Designing a minibinder against mitochondrial ribosome-associated GTPase 2

The starting design is a helical minibinder of 81 residues that sits against the OBG-type G domain of human mitochondrial ribosome-associated GTPase 2. Nothing here is measured: all structures and binding effects are computational predictions.

Target sequence: AHAGMVGFPNAGKSSLLRAISNARPAVASYPFTTLKPHVGIVHYEGHLQIAVADIPGIIRGAHQNRGLGSAFLRHIERCRFLLFVVDLSQPEPWTQVDDLKYELEMYEKGLSARPHAIVANKIDLPEAQANLSQLRDHLGQEVIVLSALTGENLEQLLLHLKVLYD

Starting binder sequence: SIYDYVLDLLLNPEAKEIRKIFVDFLEENYLKENKEGRAQVKEVKRMFKRGEAALAELVQLMFYVDDIDEAMDEFYEKYLQ

Predicted complex (target, then binder):
């Protein structure tokens, strides 16, 4: 894939993938013991297609259990860039960014510094709106703020994907 | 990289024949012992028969290949050189 979405459970990665691409909903099928990335294609004018993968398997504390196995690392290495997807409506949402970067660094140094963008989802919720300024202050880097549910500001993500693609 | 070049080629909407060759190549050389990968091949081939490009399903199939860098290098050498 070109882009890998990384985020803790319930950050809305599946909903975001469907909102920006033609990805089908994740459906329980053959065995639940196998975690695989779900892939969507973002179509641009001309022949440009950007493949985006929803990378499963990251949870808080994964590095302690070695739960981010070699398969997860191989999936991340096959992405040109990453999208860190966070739930802006949760208390102190900047901790999600910090924790995601920490988990990646504990698996392999430098992994959190790969080309990436931070995507703050769920701006449609009042709690998310209340958190936005503090998130920006804490991170000190550009954040794409959107709602996968309502479609708010999805265009900014699509434009940024092209920039990261080069 | 060879991986990026091959990926971009496979995702070109006009590369229908190359996608078919690539799927057969993976099935025969890298997915014989992978039940989930072979099930994904069946889905991709059904989509091809319906005239669909199956781009997302093709990229998803690649995640079942443990040696995908090796597969992409071999595919490039054999079919694209």
């Amino acid at each position: 894939a070109h882009a890998g979405m990384v985020g803790f459970p319930n950050a809305g990665k599946s909903s975001l993938l469907r909102a920006i691409s033609n990805a089908r909903p994740a459906v329980a099928s053959y065995p639940f013991t196998t975690l695989k990335p779900h892939v969507g294609i973002v179509h641009y004018e001309g022949h440009l297609q950007i493949a985006v993968a929803d990378i499963p398997g990251i949870i808080r504390g994964a590095h302690q259990n070695r739960g981010l196995g070699s398969a997860f690392l191989r999936h991340i290495e096959r992405c040109r860039f990453l999208l860190f997807v966070v739930d802006l409506s949760q208390p102190e949402p900047w901790t999600q960014v910090d924790d995601l970067k920490y988990e990646l660094e504990m698996y392999e140094k430098g992994l959190s510094a790969r080309p990436h963008a931070i995507v703050a989802n769920k701006i449609d919720l009042p709690e998310a709106q209340a958190n936005l300024s503090q998130l920006r202050d804490h991170l000190g880097q550009e954040v794409i703020v959107l709602s996968a549910l309502t479609g708010e500001n999805l265009e900014q993500l699509l434009l940024h994907l092209k920039v990261l693609y080069d | 990289s060879i991986y990026d070049y091959v990926l971009d080629l496979l995702l070109n909407p006009e590369a229908k024949e190359i996608r078919k060759i690539f799927v057969d190549f993976l099935e025969e050389n890298y997915l014989k012992e992978n039940k989930e990968g072979r099930a994904q091949v069946k889905e991709v081939k059904r989509m091809f028969k319906r005239g669909e490009a199956a781009l997302a399903e093709l990229v998803q199939l690649m995640f079942y290949v443990d040696d995908i860098d090796e597969a992409m290098d071999e595919f490039y050498e054999k079919y694209l050189q």

Binder helix 4 lays L55, A56, V59 and F63 across target strands bearing V39, I41 and A51, while Q60 hydrogen bonds to the backbone of target P37. On binder helix 1, Y3 and L7 meet the start of the target chain, and D4 and D8 form salt bridges with target R80. Binder loop residues P13 and E14 rest on target H47. Further along the binder, D66 pairs with target R74 and I68 leans on target R78.

1. Note on D4F: predicted binding goes up. The aspartate on helix 1 gives up its salt bridge with target R80, and the ring lies against target H2 and R80. Binder D8 also loses its salt bridge, while L11 gains contact with target Q49 and N12 with target H47. An aromatic face plausibly suits the flat groups of histidine and arginine. This variant becomes the running best.

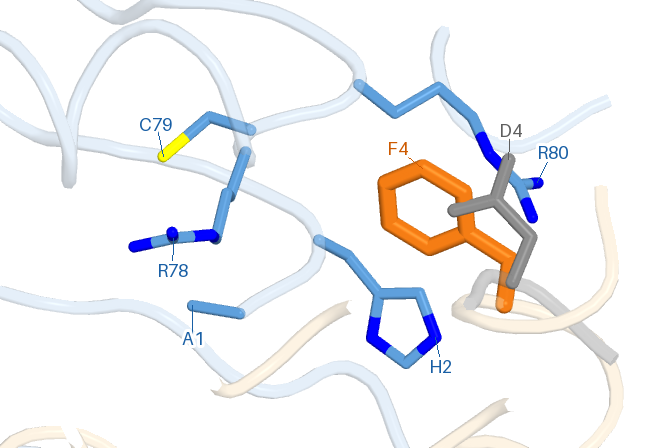
D4F, with the old side chain in gray, the new one in orange, and target residues including H2 and R80 in blue. In every panel, a dashed line is a polar contact in that particular model; some don't hold up in repeat predictions, and the text doesn't count them.

2. Binding after L7I, N12R and Q60M is predicted to be on par with that of the running best. Binder I7 only grazes target A1 and H2, and R12 only grazes target H47. Position 60 trades its hydrogen bond for packing against target Y30, F32, K36 and V39. Gains and losses may cancel, and the swaps are not kept.

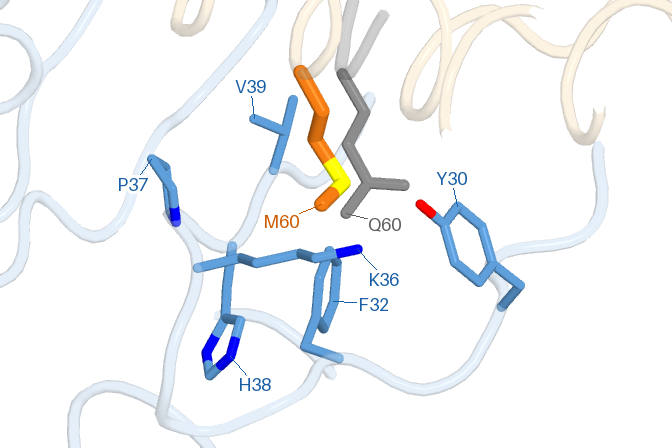
Q60M with target Y30, F32, K36, P37 and V39.

3. With F4D, L7F and R50N, computed binding comes out about equal to the running best. Binder D4 and D8 recover their salt bridges with target R80, and F7 reaches target A51 as well as A1 and H2. Position 50 has no lasting contact either way. The new ring at 7 may offset the ring lost at 4, but the running best is unchanged.

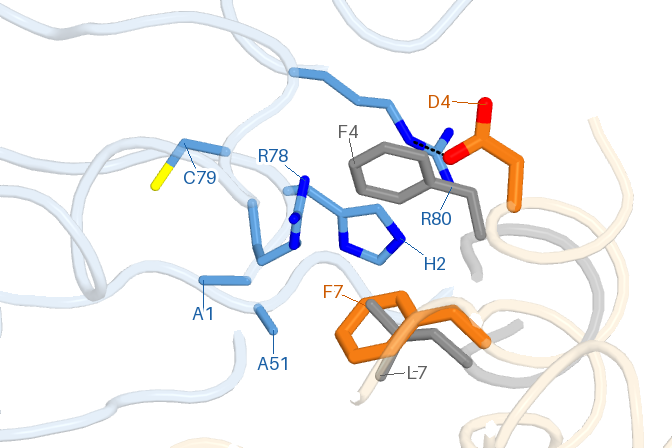
L7F and F4D with target A1, H2, A51 and R80.

4. Modelled binding strength for the P13L and V59Y variant seems far lower than for the running best. Binder L13 leaves target H47 for Y30. Binder Y59 hydrogen bonds to the backbone of target A1 but loses the valine's contact with target A51, and the binder shifts. Tyrosine may be too bulky here, though the swaps are not tested separately. Both are dropped.

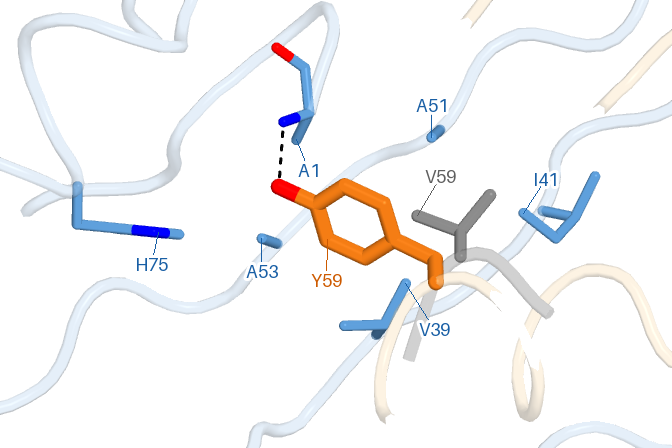
V59Y with target A1, V39, I41 and A51.

5. Note on M62E: predicted binding goes down sharply. Binder M62, on helix 4, has no lasting contact with the target, and the variant cannot be placed reliably, so contacts do not explain the result. A charge here might disturb the binder's own hydrophobic packing. Methionine stays.

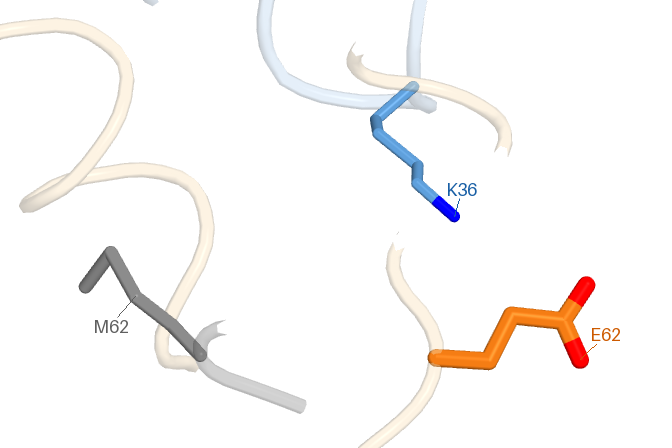
M62E near target K36, with the old binder laid onto the new pose.

6. Binding after N12S and E14D is expected to be on par with that of the running best. Both shorter loop side chains let go of target H47, while binder A39 and Q40 gain hydrogen bonds to target Y30. Either the lost contacts matter little or the new bonds compensate. Neither swap is carried forward from this round.

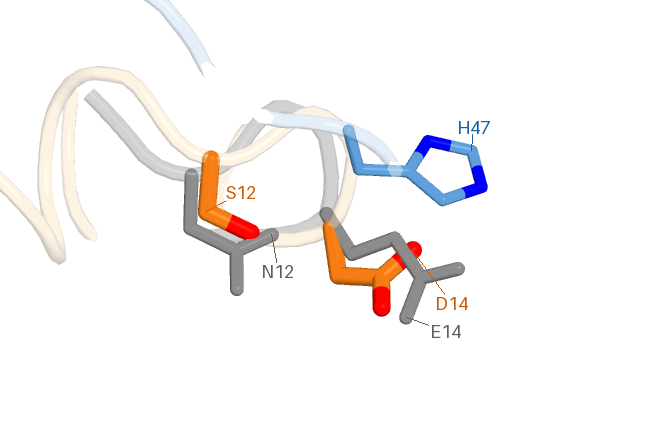
N12S and E14D with target H47.

7. With F4E, L11N and I68Q, predicted binding comes out far weaker than for the running best. The old side chains cover target H2, R80, Q49 and R78, and their polar replacements yield no dependable placement. Removing three hydrophobic contacts together is a likely cause, with each one's share unknown. The running best stands.

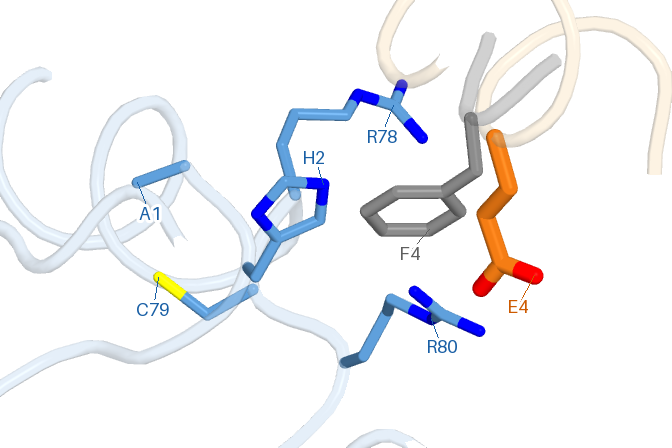
F4E with target H2, R78, C79 and R80.

8. Computed binding strength for the L11F, F63N and V65Q variant seems far lower than for the running best. Beforehand, binder F63 nestles among target P37, V39, A53 and H75, L11 touches target Q49, and V65 has no regular partner. Afterwards the binder's position is uncertain. Losing the ring from that largely nonpolar patch is a plausible but unisolated cause, and the swaps are discarded.

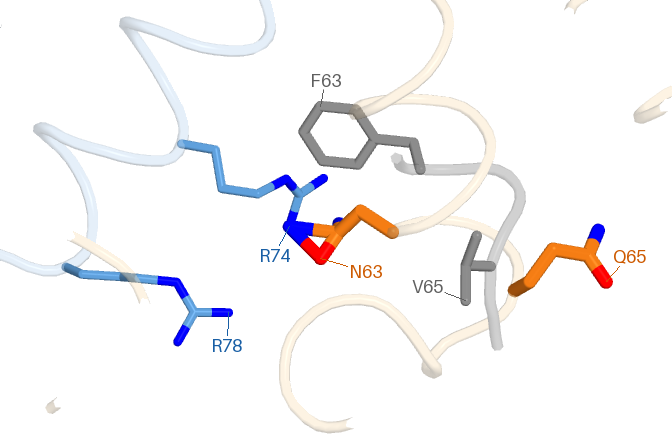
F63N and V65Q near target R74 and R78, with the old binder laid onto the new pose.

9. Note on E14D, A15G and Q40L: predicted binding goes up. Binder positions 12 and 14 lose packing against target H47, position 15 remains without a partner, and L40 on helix 3 just brushes target V27. These contacts do not explain the gain, and no single swap can take the credit. All three enter the running best.

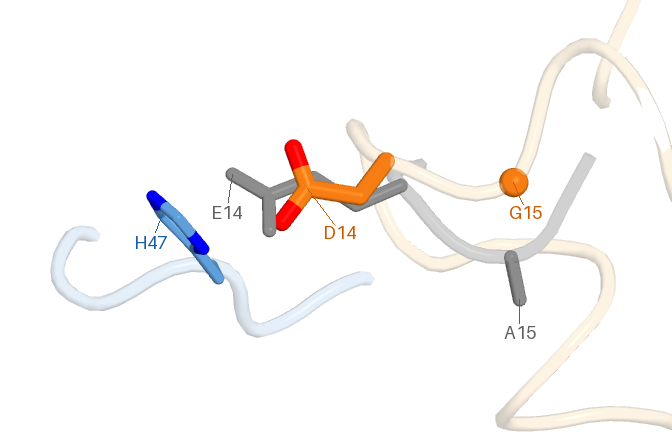
E14D and A15G with target H47.

10. Modelled binding after Y3W is worse than that of the running best. Tryptophan on helix 1 still lies against target R78 but loses the tyrosine's hydrogen bond to the backbone of target A1. Backbone hydrogen bonds from binder V65 and D66 to target R78 also disappear. Tyrosine apparently fits by combining a ring with a well-placed polar group, and it stays.

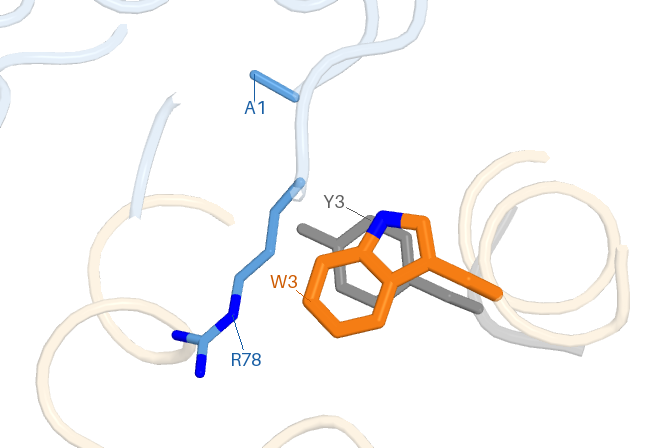
Y3W with target A1 and R78.

11. With F4Y, E57S and I68T, computed binding comes out weaker than for the running best. Binder Y4 hydrogen bonds to the backbone of target R78 and R80 but no longer packs against C79. Binder position 57 exchanges a salt bridge with target R24 for a bond to the backbone of target A26, and T68 bonds to target R78. The added hydrogen bonds may not repay the cost of stripping water from polar groups. None of the swaps is kept.

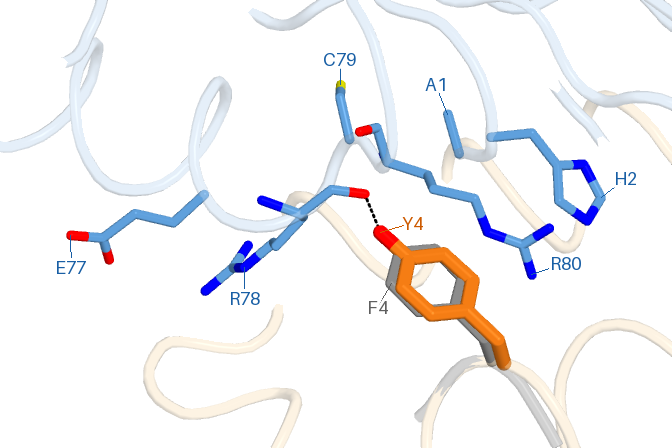
F4Y with target H2, R78, C79 and R80.

12. Predicted binding strength for the N12Q, L40W and A56F variant seems far lower than for the running best. Binder N12 and L40 only skim the target, whereas A56 on helix 4 sits against target V39 and I41. The variant has no trustworthy pose, so crowding by either new ring is only an inference. The swaps are set aside.

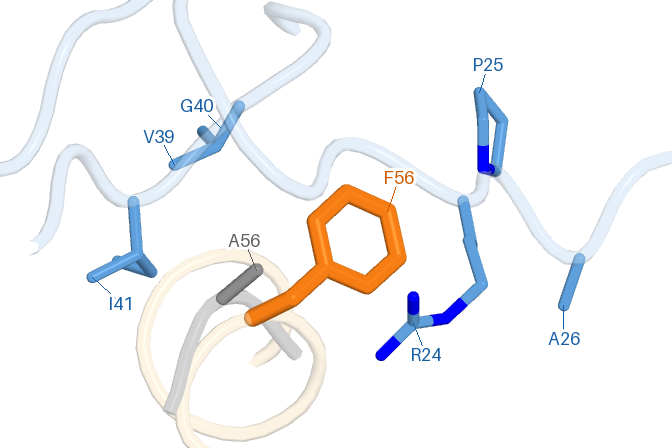
A56F with target A26, V39, G40 and I41.

13. Note on P13K, A56N and Q60L: modelled binding goes down steeply. Binder K13 trades packing against target H47 for a bond to the backbone of target G46, and L60 spreads from target V39 onto A26, V27, A28 and P37. Binder N56 bonds to the backbone of target R24 and V39 but loses the alanine's packing against target V39 and I41. Together with round 12, this suggests, without isolating it, that position 56 needs to be small. The running best holds.

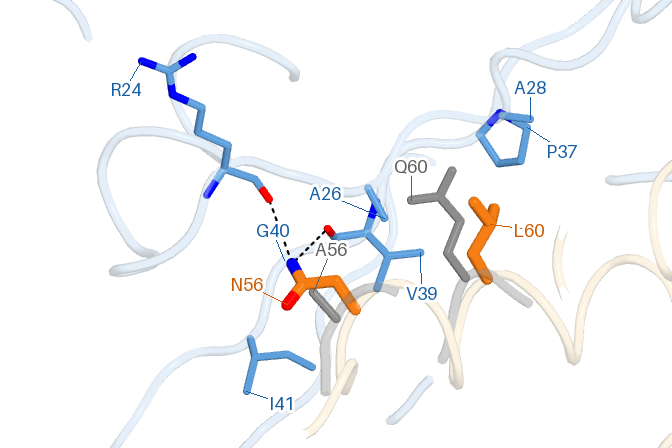
Q60L and A56N with target R24, A26, P37, V39 and I41.

14. Binding after F4S, F48Q and L55P is predicted to be far worse than that of the running best. Serine replaces the ring's packing against target H2, C79 and R80 with a hydrogen bond to R80. Binder P55 still touches target I41, but proline can distort a helix. Position 48 has no lasting target contact, so glutamine might instead weaken the binder's core. Any of these could contribute, and all are dropped.

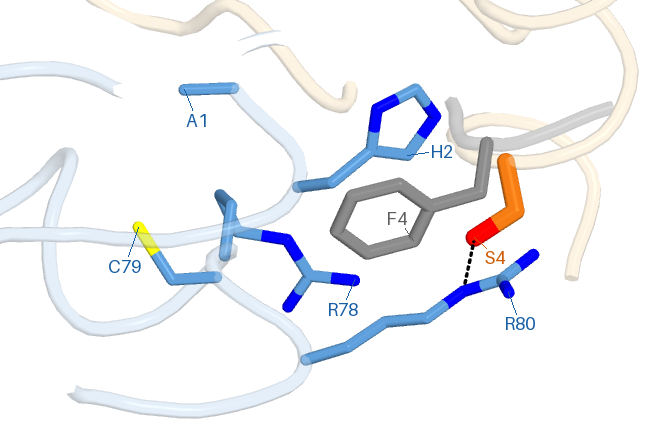
F4S with target H2, C79 and R80.

15. With Q60W, computed binding comes out weaker than for the running best. The glutamine rests on target V39, and tryptophan also reaches target H38 and F72. However, the binder shifts, its F63 leaves target P37, and its E36 leaves target F32 and T33. The large ring seems to win local contact at the expense of the overall fit. Glutamine stays.

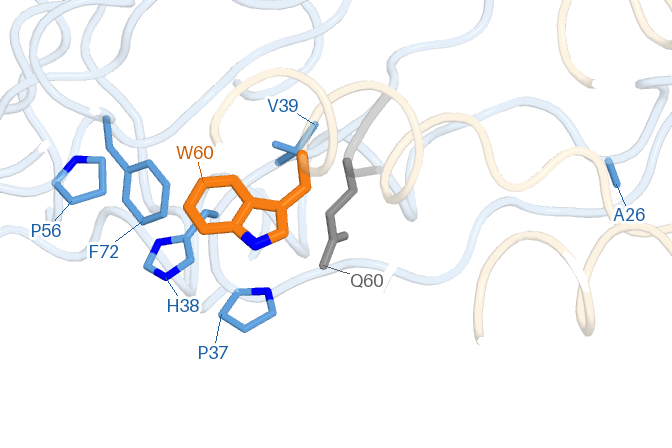
Q60W with target P37, H38, V39 and F72.

16. Modelled binding strength for the F4D, I21L and L58V variant seems lower than for the running best. Aspartate again makes a salt bridge with target R80 in place of the ring's packing, while binder positions 21 and 58 remain off the interface. This agrees with round 1, and here there is no F7 to compensate, as it may in round 3. The other swaps could also matter, and none is kept.

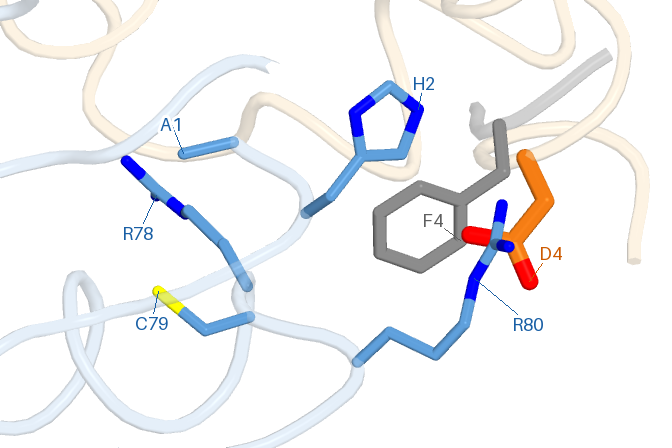
F4D with target H2, C79 and R80.

17. Note on K45R and M72S: predicted binding goes up slightly. Neither position 45 on helix 3 nor position 72 on helix 5 holds a contact with the target before or after, so the interface offers no explanation for this small gain. Both swaps are carried forward.

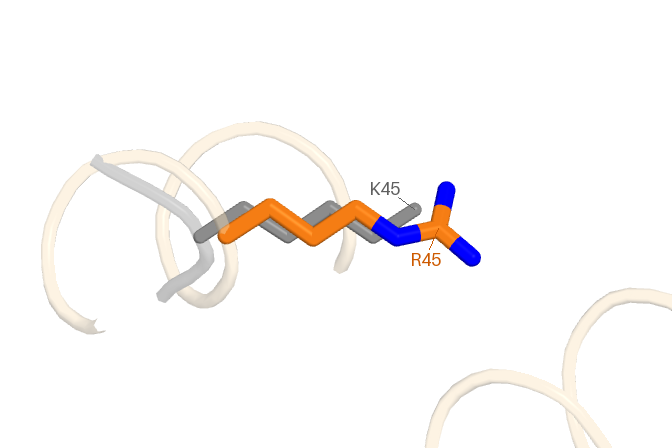
K45R, with no target residue close enough to be drawn.

The overall best is the design from round 17, carrying D4F, E14D, A15G, Q40L, K45R and M72S. It is predicted to bind far better than the start, and its interface is modelled with confidence.

Final binder sequence: SIYFYVLDLLLNPDGKEIRKIFVDFLEENYLKENKEGRALVKEVRRMFKRGEAALAELVQLMFYVDDIDEASDEFYEKYLQ

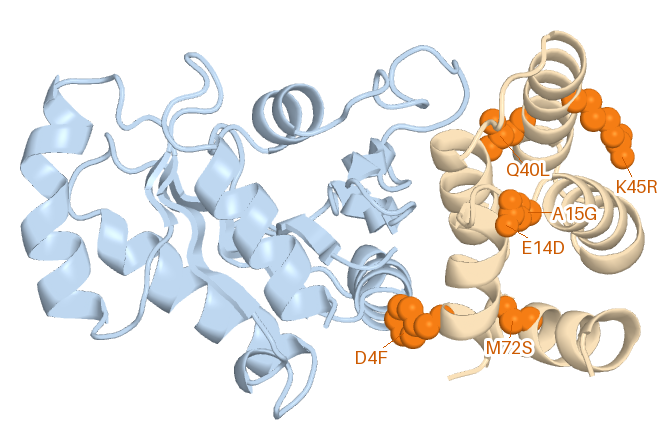
The final complex, with the target in pale blue, the binder in pale orange, and side chains that differ from the start as orange spheres.

What does this target want from a binder? The predictions favor a closely fitted nonpolar face on helix 4: leucine at 55, a small alanine at 56, a compact valine at 59 and phenylalanine at 63, together covering target P37, V39, I41, A51, A53 and H75. The evidence for these four comes from combined swaps. At binder position 60, glutamine bonds to the backbone of target P37, and methionine appears tolerable in the one combination tried.

On helix 1, the predictions favor tyrosine at 3, bonded to the backbone of target A1, and phenylalanine at 4, which ends up against target R78, C79 and R80. That phenylalanine is the only gain traced to a single swap. Around the edge, binder L40 and E57 meet target Y30, I68 leans on target R78, and the acidic D66 and D69 pair with target R74 and R78.

The predictions disfavor tryptophan at binder positions 3 and 60, and glutamate at 62. Less directly, they argue against larger side chains at 56 and 59, proline at 55, and polar replacements for the rings at 4 and 63. Extra hydrogen bonds or broader local packing do not by themselves improve predicted binding, so each swap must be judged by how the whole binder sits.